# Side-chain replacements in a nanobody designed against an AIG2-like domain

The target was a gamma-glutamylcyclotransferase AIG2-like domain-containing protein from Candidatus Roizmanbacteria.

Target sequence: MIQYSMDPALKKVVFTFGTLYEPRITKALLGELPEYFDAELVGFSIYRGGPDQLPDKVKQDIIAHRGSLGGLTYHFAKPDDSENVITGRAWMITDLQEKILDAWERYPAWYQKQDVEVQDKQGHLKKAFVYTQDGDGDLVDLAVFERVPGGVQEYISEAKRVREDVLNHI

The binder was a nanobody (VHH) of 117 residues, numbered sequentially rather than by an antibody scheme.

Starting binder sequence: QVQLVESGGGLVQPGGSLRLSCAASRSLSDIIYVGWYRQAPGKERESVASHTRSRDPLYADSVKGRFTISRDNAKNTVYLQMNSLKPEDTAVYYCTTLARGSARYSWGQGTQVTVSS

In silico complex, binder last:
Amino acid sequence: MIQYSMDPALKKVVFTFGTLYEPRITKALLGELPEYFDAELVGFSIYRGGPDQLPDKVKQDIIAHRGSLGGLTYHFAKPDDSENVITGRAWMITDLQEKILDAWERYPAWYQKQDVEVQDKQGHLKKAFVYTQDGDGDLVDLAVFERVPGGVQEYISEAKRVREDVLNHI
Amino acid sequence: QVQLVESGGGLVQPGGSLRLSCAASRSLSDIIYVGWYRQAPGKERESVASHTRSRDPLYADSVKGRFTISRDNAKNTVYLQMNSLKPEDTAVYYCTTLARGSARYSWGQGTQVTVSS
């Protein structure tokens, strides 16, 4: 990648495949819907984690907001030895939008970031990053993967709260 | 990391054919994605053909029906058969691969294809 000293905002590209694949949730979180393209991430699989894998700080925060960890599951991507391909969206985001995404993902306490290349519909490889975890989880069958379990409206409400929290603290 | 060396480029007349080769330093059984890209002077690099193992190959619209991507596992080599070549196909052609378990794609140094009468 070439950086130009006279370009004050080189946009980053984030690949999403779960709840933030849904534009209504992403718009609620980021304020404006970023430019995006459909993309695929080769060599990664989706895993499902439960409460036992959560870092202590994340457990405490969730308990403070939900009252318990009962029934909590979440999805994360991780490179593995499979031949899986994750379908998703690549979003061209600003630095502020990345800060909001970091809060949503609880980076770095919960999710990490990994530099990747994603393939667009024309087969072009594009540089991006994806939020990942190193932890253990159950491999998800991509044929039946549900991107937005539990419904879109609850995620929209949470997305707006996270966005307002970030904006109020900058 | 996989090292890749392209060959088979050259000068050819319109309507002609070339076969590009991409020799990999690692067994193709470990390679889950192969791709051919090209870059013409003054243009951005573009995908020409790609193949993720277990799926059908993808082709750019401009080369569909004329170009074919293939592999020879015994020779650890990926091919691009280019038929009915046009002056618009003139470019440096690069191959790329993703090895199983790797998050980073490997790229070759490129081979020049020139289609001119």

The site on the target spanned strands bearing E40, V42, F44, V85, E117, Q119 and G123 to L125, together with an acidic loop from D80 to E83. Nothing was tested at the bench; all structures and effects on binding were computed. Each variant was built on the best design so far, the running best, and compared with it.

## 1. I32N, Y33F and R55A

In the binder's CDR1, I32 packed against target V42 and E83, and Y33 against Q119; in CDR2, R55 formed a salt bridge with E40. The variant combining I32N, Y33F and R55A probably bound worse, according to the prediction. It could not be placed reliably on the target. A hydrophobic contact, a hydroxyl group and a charge had been altered together, so no single replacement could be blamed.

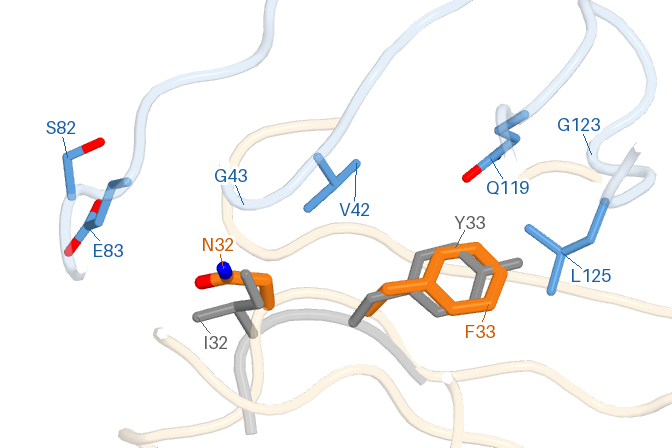
Binder replacements I32N and Y33F near target V42, E83 and Q119, with old side chains in gray, new ones in orange and target residues in blue. The close-ups each come from a single predicted structure, whose polar contacts are dashed; some don't hold up in repeat predictions, and the text doesn't count them.

## 2. L58G

L58G removed a CDR2 side chain that only grazed target Q119. From what the model said, it likely diminished binding. The pose became uncertain, which so marginal a contact did not explain. Glycine may have loosened the binder's own backbone.

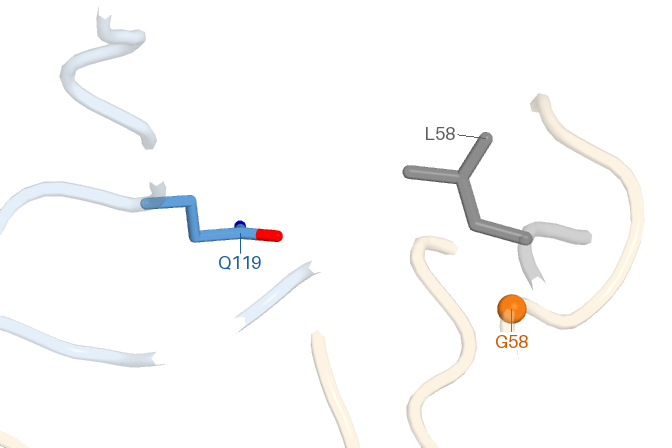
Binder replacement L58G beside target Q119.

## 3. R55H, L58S and L98W

R55H, L58S and L98W changed the binder residues that paired with target E40, brushed Q119 and, from CDR3, packed on V42, respectively. This binder was predicted to underperform the running best by a wide margin. No dependable complex emerged. Histidine is a shorter, mostly neutral substitute for arginine, and tryptophan may have crowded V42, but their effects could not be separated from that of the serine.

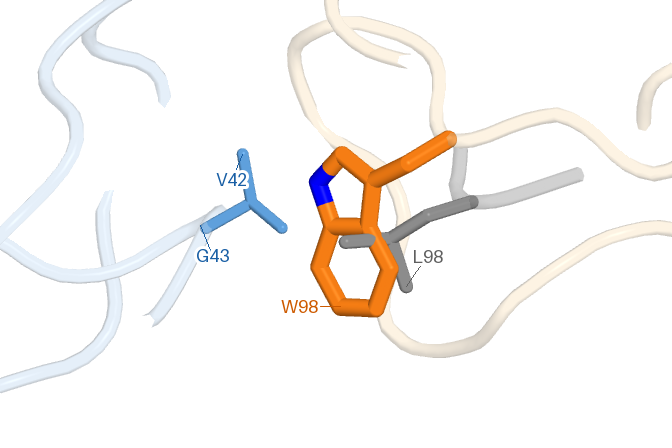
Binder replacement L98W with target V42 and G43.

## 4. Y33W

Y33W enlarged the CDR1 ring that lay against target Q119. What it did, in essence, was leave predicted binding as it was. Tryptophan reached V42 as well as Q119, but hydrogen bonds were lost from binder Y37 to the L125 backbone, S47 to the G123 backbone and S50 to Q119. The gain and the losses plausibly cancelled, and tyrosine was retained.

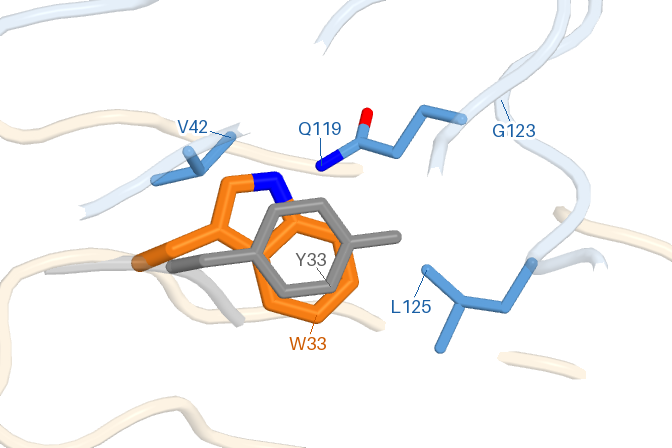
Binder replacement Y33W among target V42, Q119, G123 and L125.

## 5. S50F

Binder S50, in CDR2, hydrogen-bonded to target Q119. With S50F installed, the nanobody was expected to be a far inferior binder. The model found no convincing arrangement for the pair, perhaps because a phenyl ring could not fit where serine had sat close to the target.

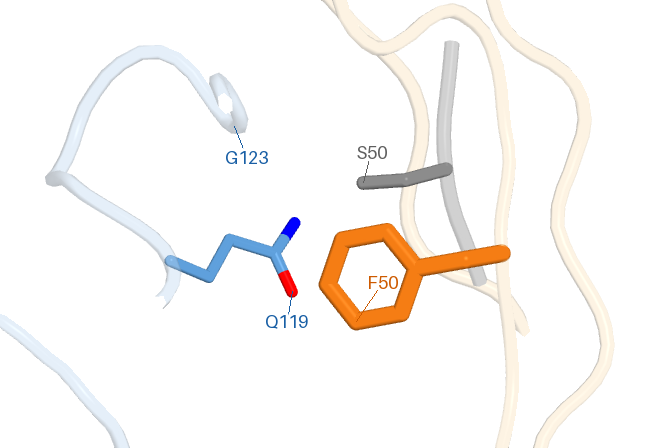
Binder replacement S50F with target Q119 and G123.

## 6. G101L

G101L added a side chain in CDR3, where glycine made only glancing contact with target D80 and D81. The variant probably bound about equally, as modelled. Leucine packed on both aspartates, while binder R100 gained a salt bridge with D81 and W107 packed on L125. These additions brought no evident benefit, possibly because covering carboxylates with a nonpolar group costs hydration. Glycine stayed.

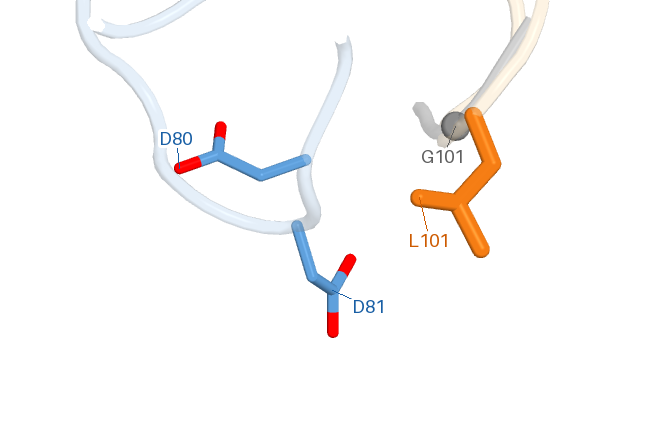
Binder replacement G101L beside target D80 and D81.

## 7. Y105R

Binder Y105, in CDR3, rested on target E117 and L125 and was replaced by arginine. By the model's account, Y105R likely diminished binding severely. No trustworthy pose remained. Although arginine could in principle pair with E117, the result suggested that the ring's broad packing surface mattered more than an opposite charge.

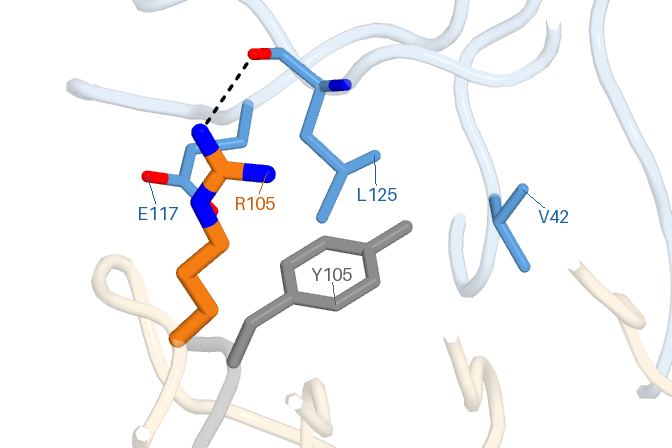
Binder replacement Y105R with target V42, E117 and L125.

## 8. R53T

R53T shortened a CDR2 residue that both packed on target E83 and formed a salt bridge with it. The binder with R53T was predicted to outbind the running best, and took its place. Threonine still packed on E83. Binder R100 now did so too, and G101 gained a backbone-to-backbone hydrogen bond with D80. Removing the long arginine may have let CDR3 settle against the acidic loop, outweighing the lost salt bridge.

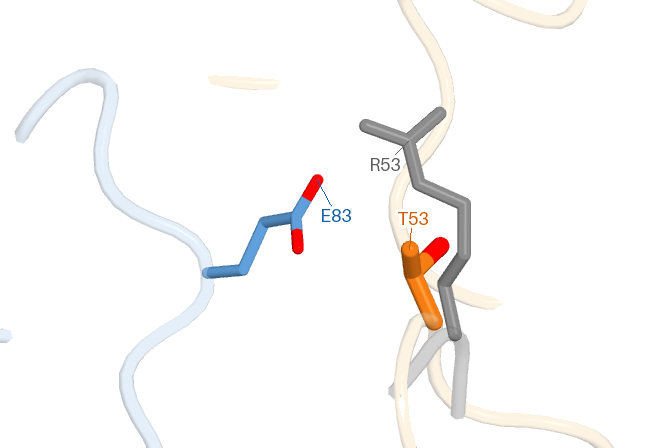
Binder replacement R53T beside target E83.

## 9. T52I

Binder T52, in CDR2, lay at the limit of contact with target V42, V85 and Q119. The computed effect of T52I was to boost binding, and it was carried forward. Isoleucine packed on both valines, although the hydrogen bond from binder S50 to Q119 disappeared. A nonpolar side chain presumably suited this hydrophobic patch better than a hydroxyl group.

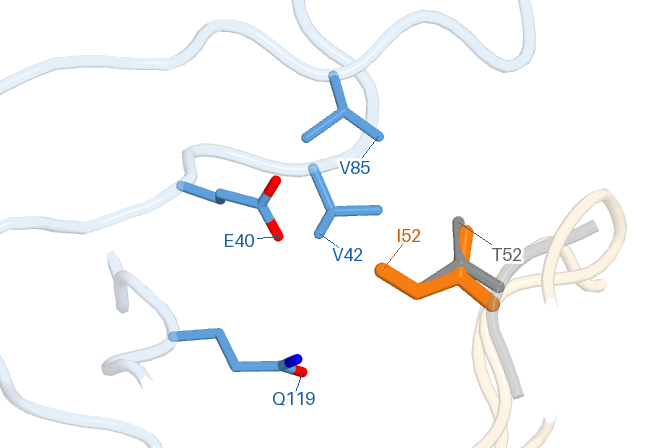
Binder replacement T52I with target E40, V42, V85 and Q119.

## 10. T53Y

T53Y exchanged the binder threonine lying against target E83 for a large ring. With tyrosine installed, the nanobody was expected to be an equivalent binder. The new residue made no persistent contact with the target, suggesting that direct packing from this position contributed little. Threonine was kept.

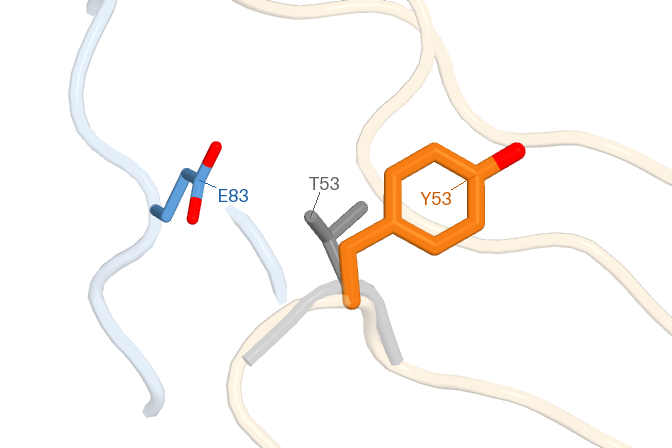
Binder replacement T53Y near target E83.

## 11. R55F

R55F replaced the binder arginine that formed the salt bridge with target E40. In the prediction, this variant probably bound worse. Phenylalanine packed on V85 but offered the glutamate no counter-charge. Because the replacement was made alone, it gave direct reason to think the salt bridge useful.

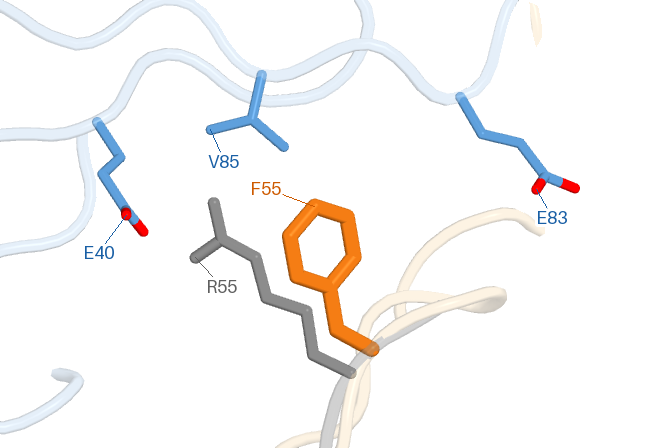
Binder replacement R55F with target E40, E83 and V85.

## 12. A103V

Binder A103, in CDR3, packed on target F44. According to the model, A103V likely enhanced binding, and the variant became the running best. Valine held F44 and extended to P79 and Q114, while binder S50 recovered its hydrogen bond to Q119. The branched side chain appeared to fill space that alanine had left empty.

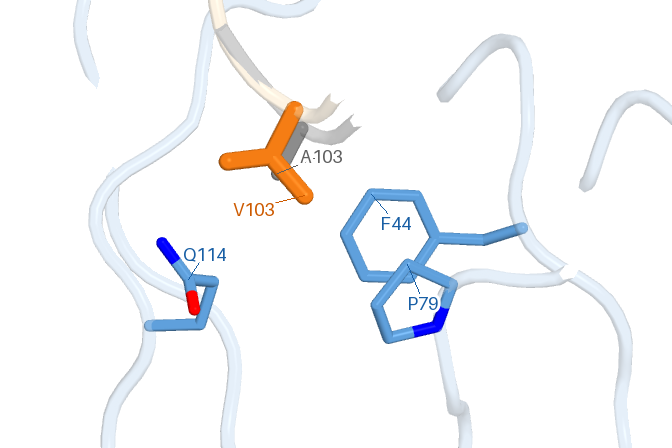
Binder replacement A103V among target F44, P79 and Q114.

## 13. S50A

S50A removed the binder hydroxyl group that bonded to target Q119. The resulting binder was predicted to match the running best, so serine remained. Alanine only skimmed Q119 and G123. Set beside the phenylalanine result, this implied that small size mattered more here than the hydrogen bond.

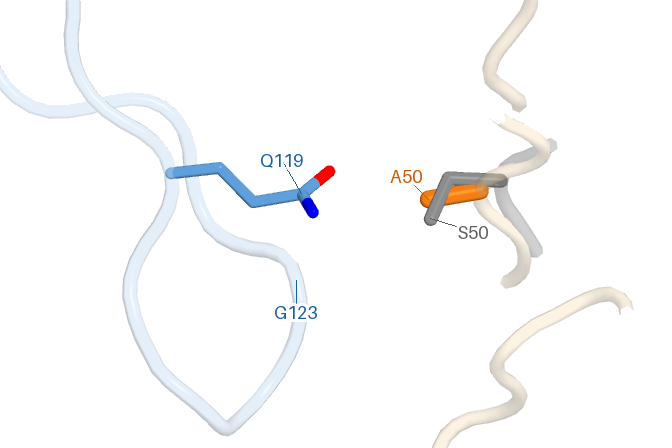
Binder replacement S50A with target Q119 and G123.

## 14. G101D

G101D placed an acid in the binder where glycine just reached target D80 and D81. What it did was reduce predicted binding. The aspartate formed no lasting contact with the target. Since leucine had been tolerated here, repulsion from the acidic loop was a likelier cause than bulk.

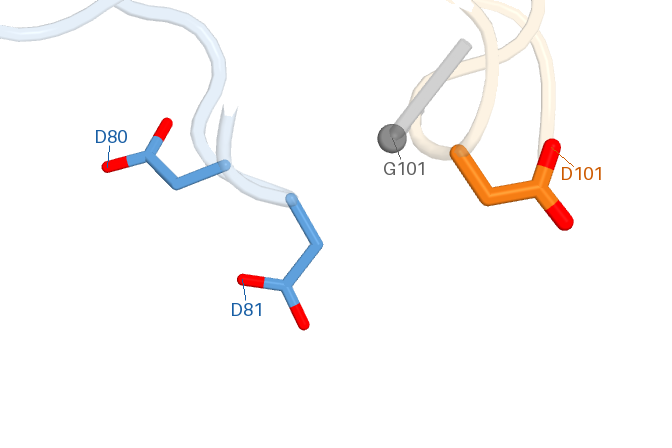
Binder replacement G101D near target D80 and D81.

## 15. I52P, T96V and A99V

I52P changed the binder residue packed on target V42 and V85, while T96V and A99V changed CDR3 residues with no stable target contact. With all three installed, the nanobody was expected to be a superior binder, and it became the running best.

Proline kept contact with V42 only, V96 lightly touched L125, and V99 still made no regular contact. Elsewhere, binder Y33 exchanged packing on L125 for packing on Q119, S54 hydrogen-bonded to the E83 backbone, and L58 packed on Q122. Proline and the branched valines may have stiffened the loops favorably, but none could be credited individually.

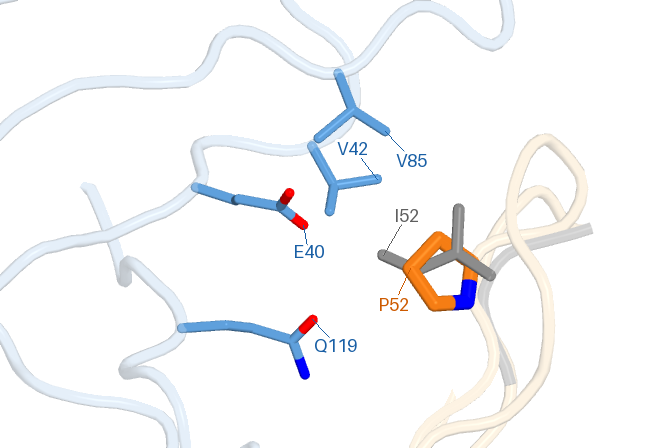
Binder replacement I52P with target E40, V42, V85 and Q119.

## 16. I32H

I32H introduced a polar ring where the binder's isoleucine packed on target V42 and E83. The variant probably bound worse, by the model's estimate. Histidine packed instead on G43 and D81 and hydrogen-bonded to the backbones of D80 and S82, while binder R100 lost its packing on D81 and E83. The new bonds apparently did not repay leaving V42 and disturbing the arginine.

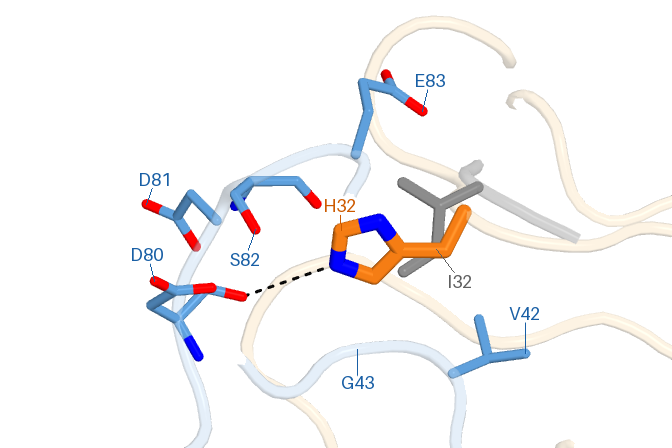
Binder replacement I32H with target V42, G43 and the D80 to E83 loop.

## 17. R55Y, V96P and Y105R

R55Y, V96P and Y105R changed, respectively, the binder residues that paired with target E40 and packed on V85, grazed L125, and packed on E117 and L125. From what the model said, the combination likely diminished binding greatly. The binder had no credible placement. This agreed with the earlier single replacements of R55 and Y105, and proline may also have distorted the base of CDR3, but the contributions were unresolved.

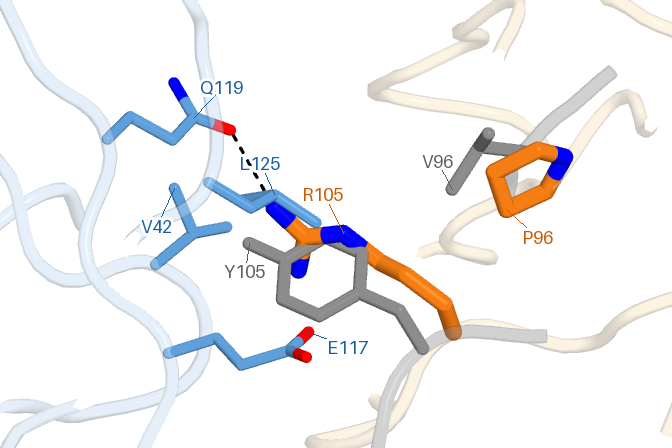
Binder replacements Y105R and V96P with target V42, E117, Q119 and L125.

## The resulting design and the target's preferences

The best design overall was variant 15, which differed from the start by T52P, R53T, T96V, A99V and A103V. It was predicted to bind far better than the starting nanobody, and its interface was modelled with confidence.

Final binder sequence: QVQLVESGGGLVQPGGSLRLSCAASRSLSDIIYVGWYRQAPGKERESVASHPTSRDPLYADSVKGRFTISRDNAKNTVYLQMNSLKPEDTAVYYCVTLVRGSVRYSWGQGTQVTVSS

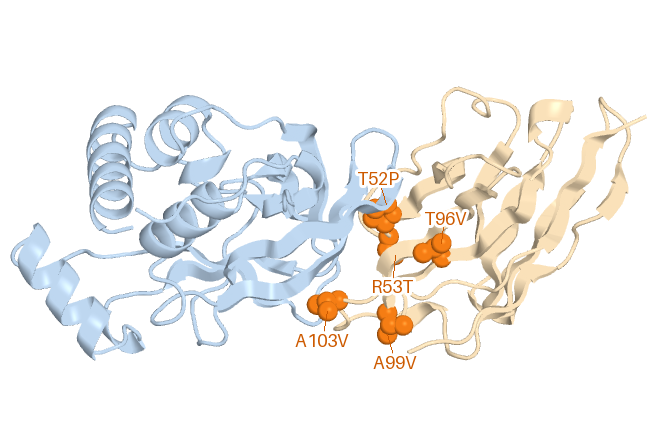
The whole final complex, with the target in pale blue, the binder in pale orange and side chains that differ from the start as orange spheres.

The predictions favored nonpolar binder residues over the target's hydrophobic patches: I32, L98 and isoleucine or proline at 52 around V42, and V103 against F44 and P79. They also favored the ring of Y105 over E117 and L125. Framework residues Y37 and S47, never varied, held the backbone between target G123 and L125 through hydrogen bonds. Near target Q119, binder position 50 needed to be small, whereas position 33 accepted tyrosine or tryptophan.

Positive charge was favored selectively. Binder R55 paired with target E40 and R100 with E83, yet threonine was preferred to arginine at 53. On this computed evidence, the binder replacements to avoid were a bulky ring at 50, histidine at 32, glycine at 58, an acid at 101, arginine at 105, and loss of the positive charge at 55.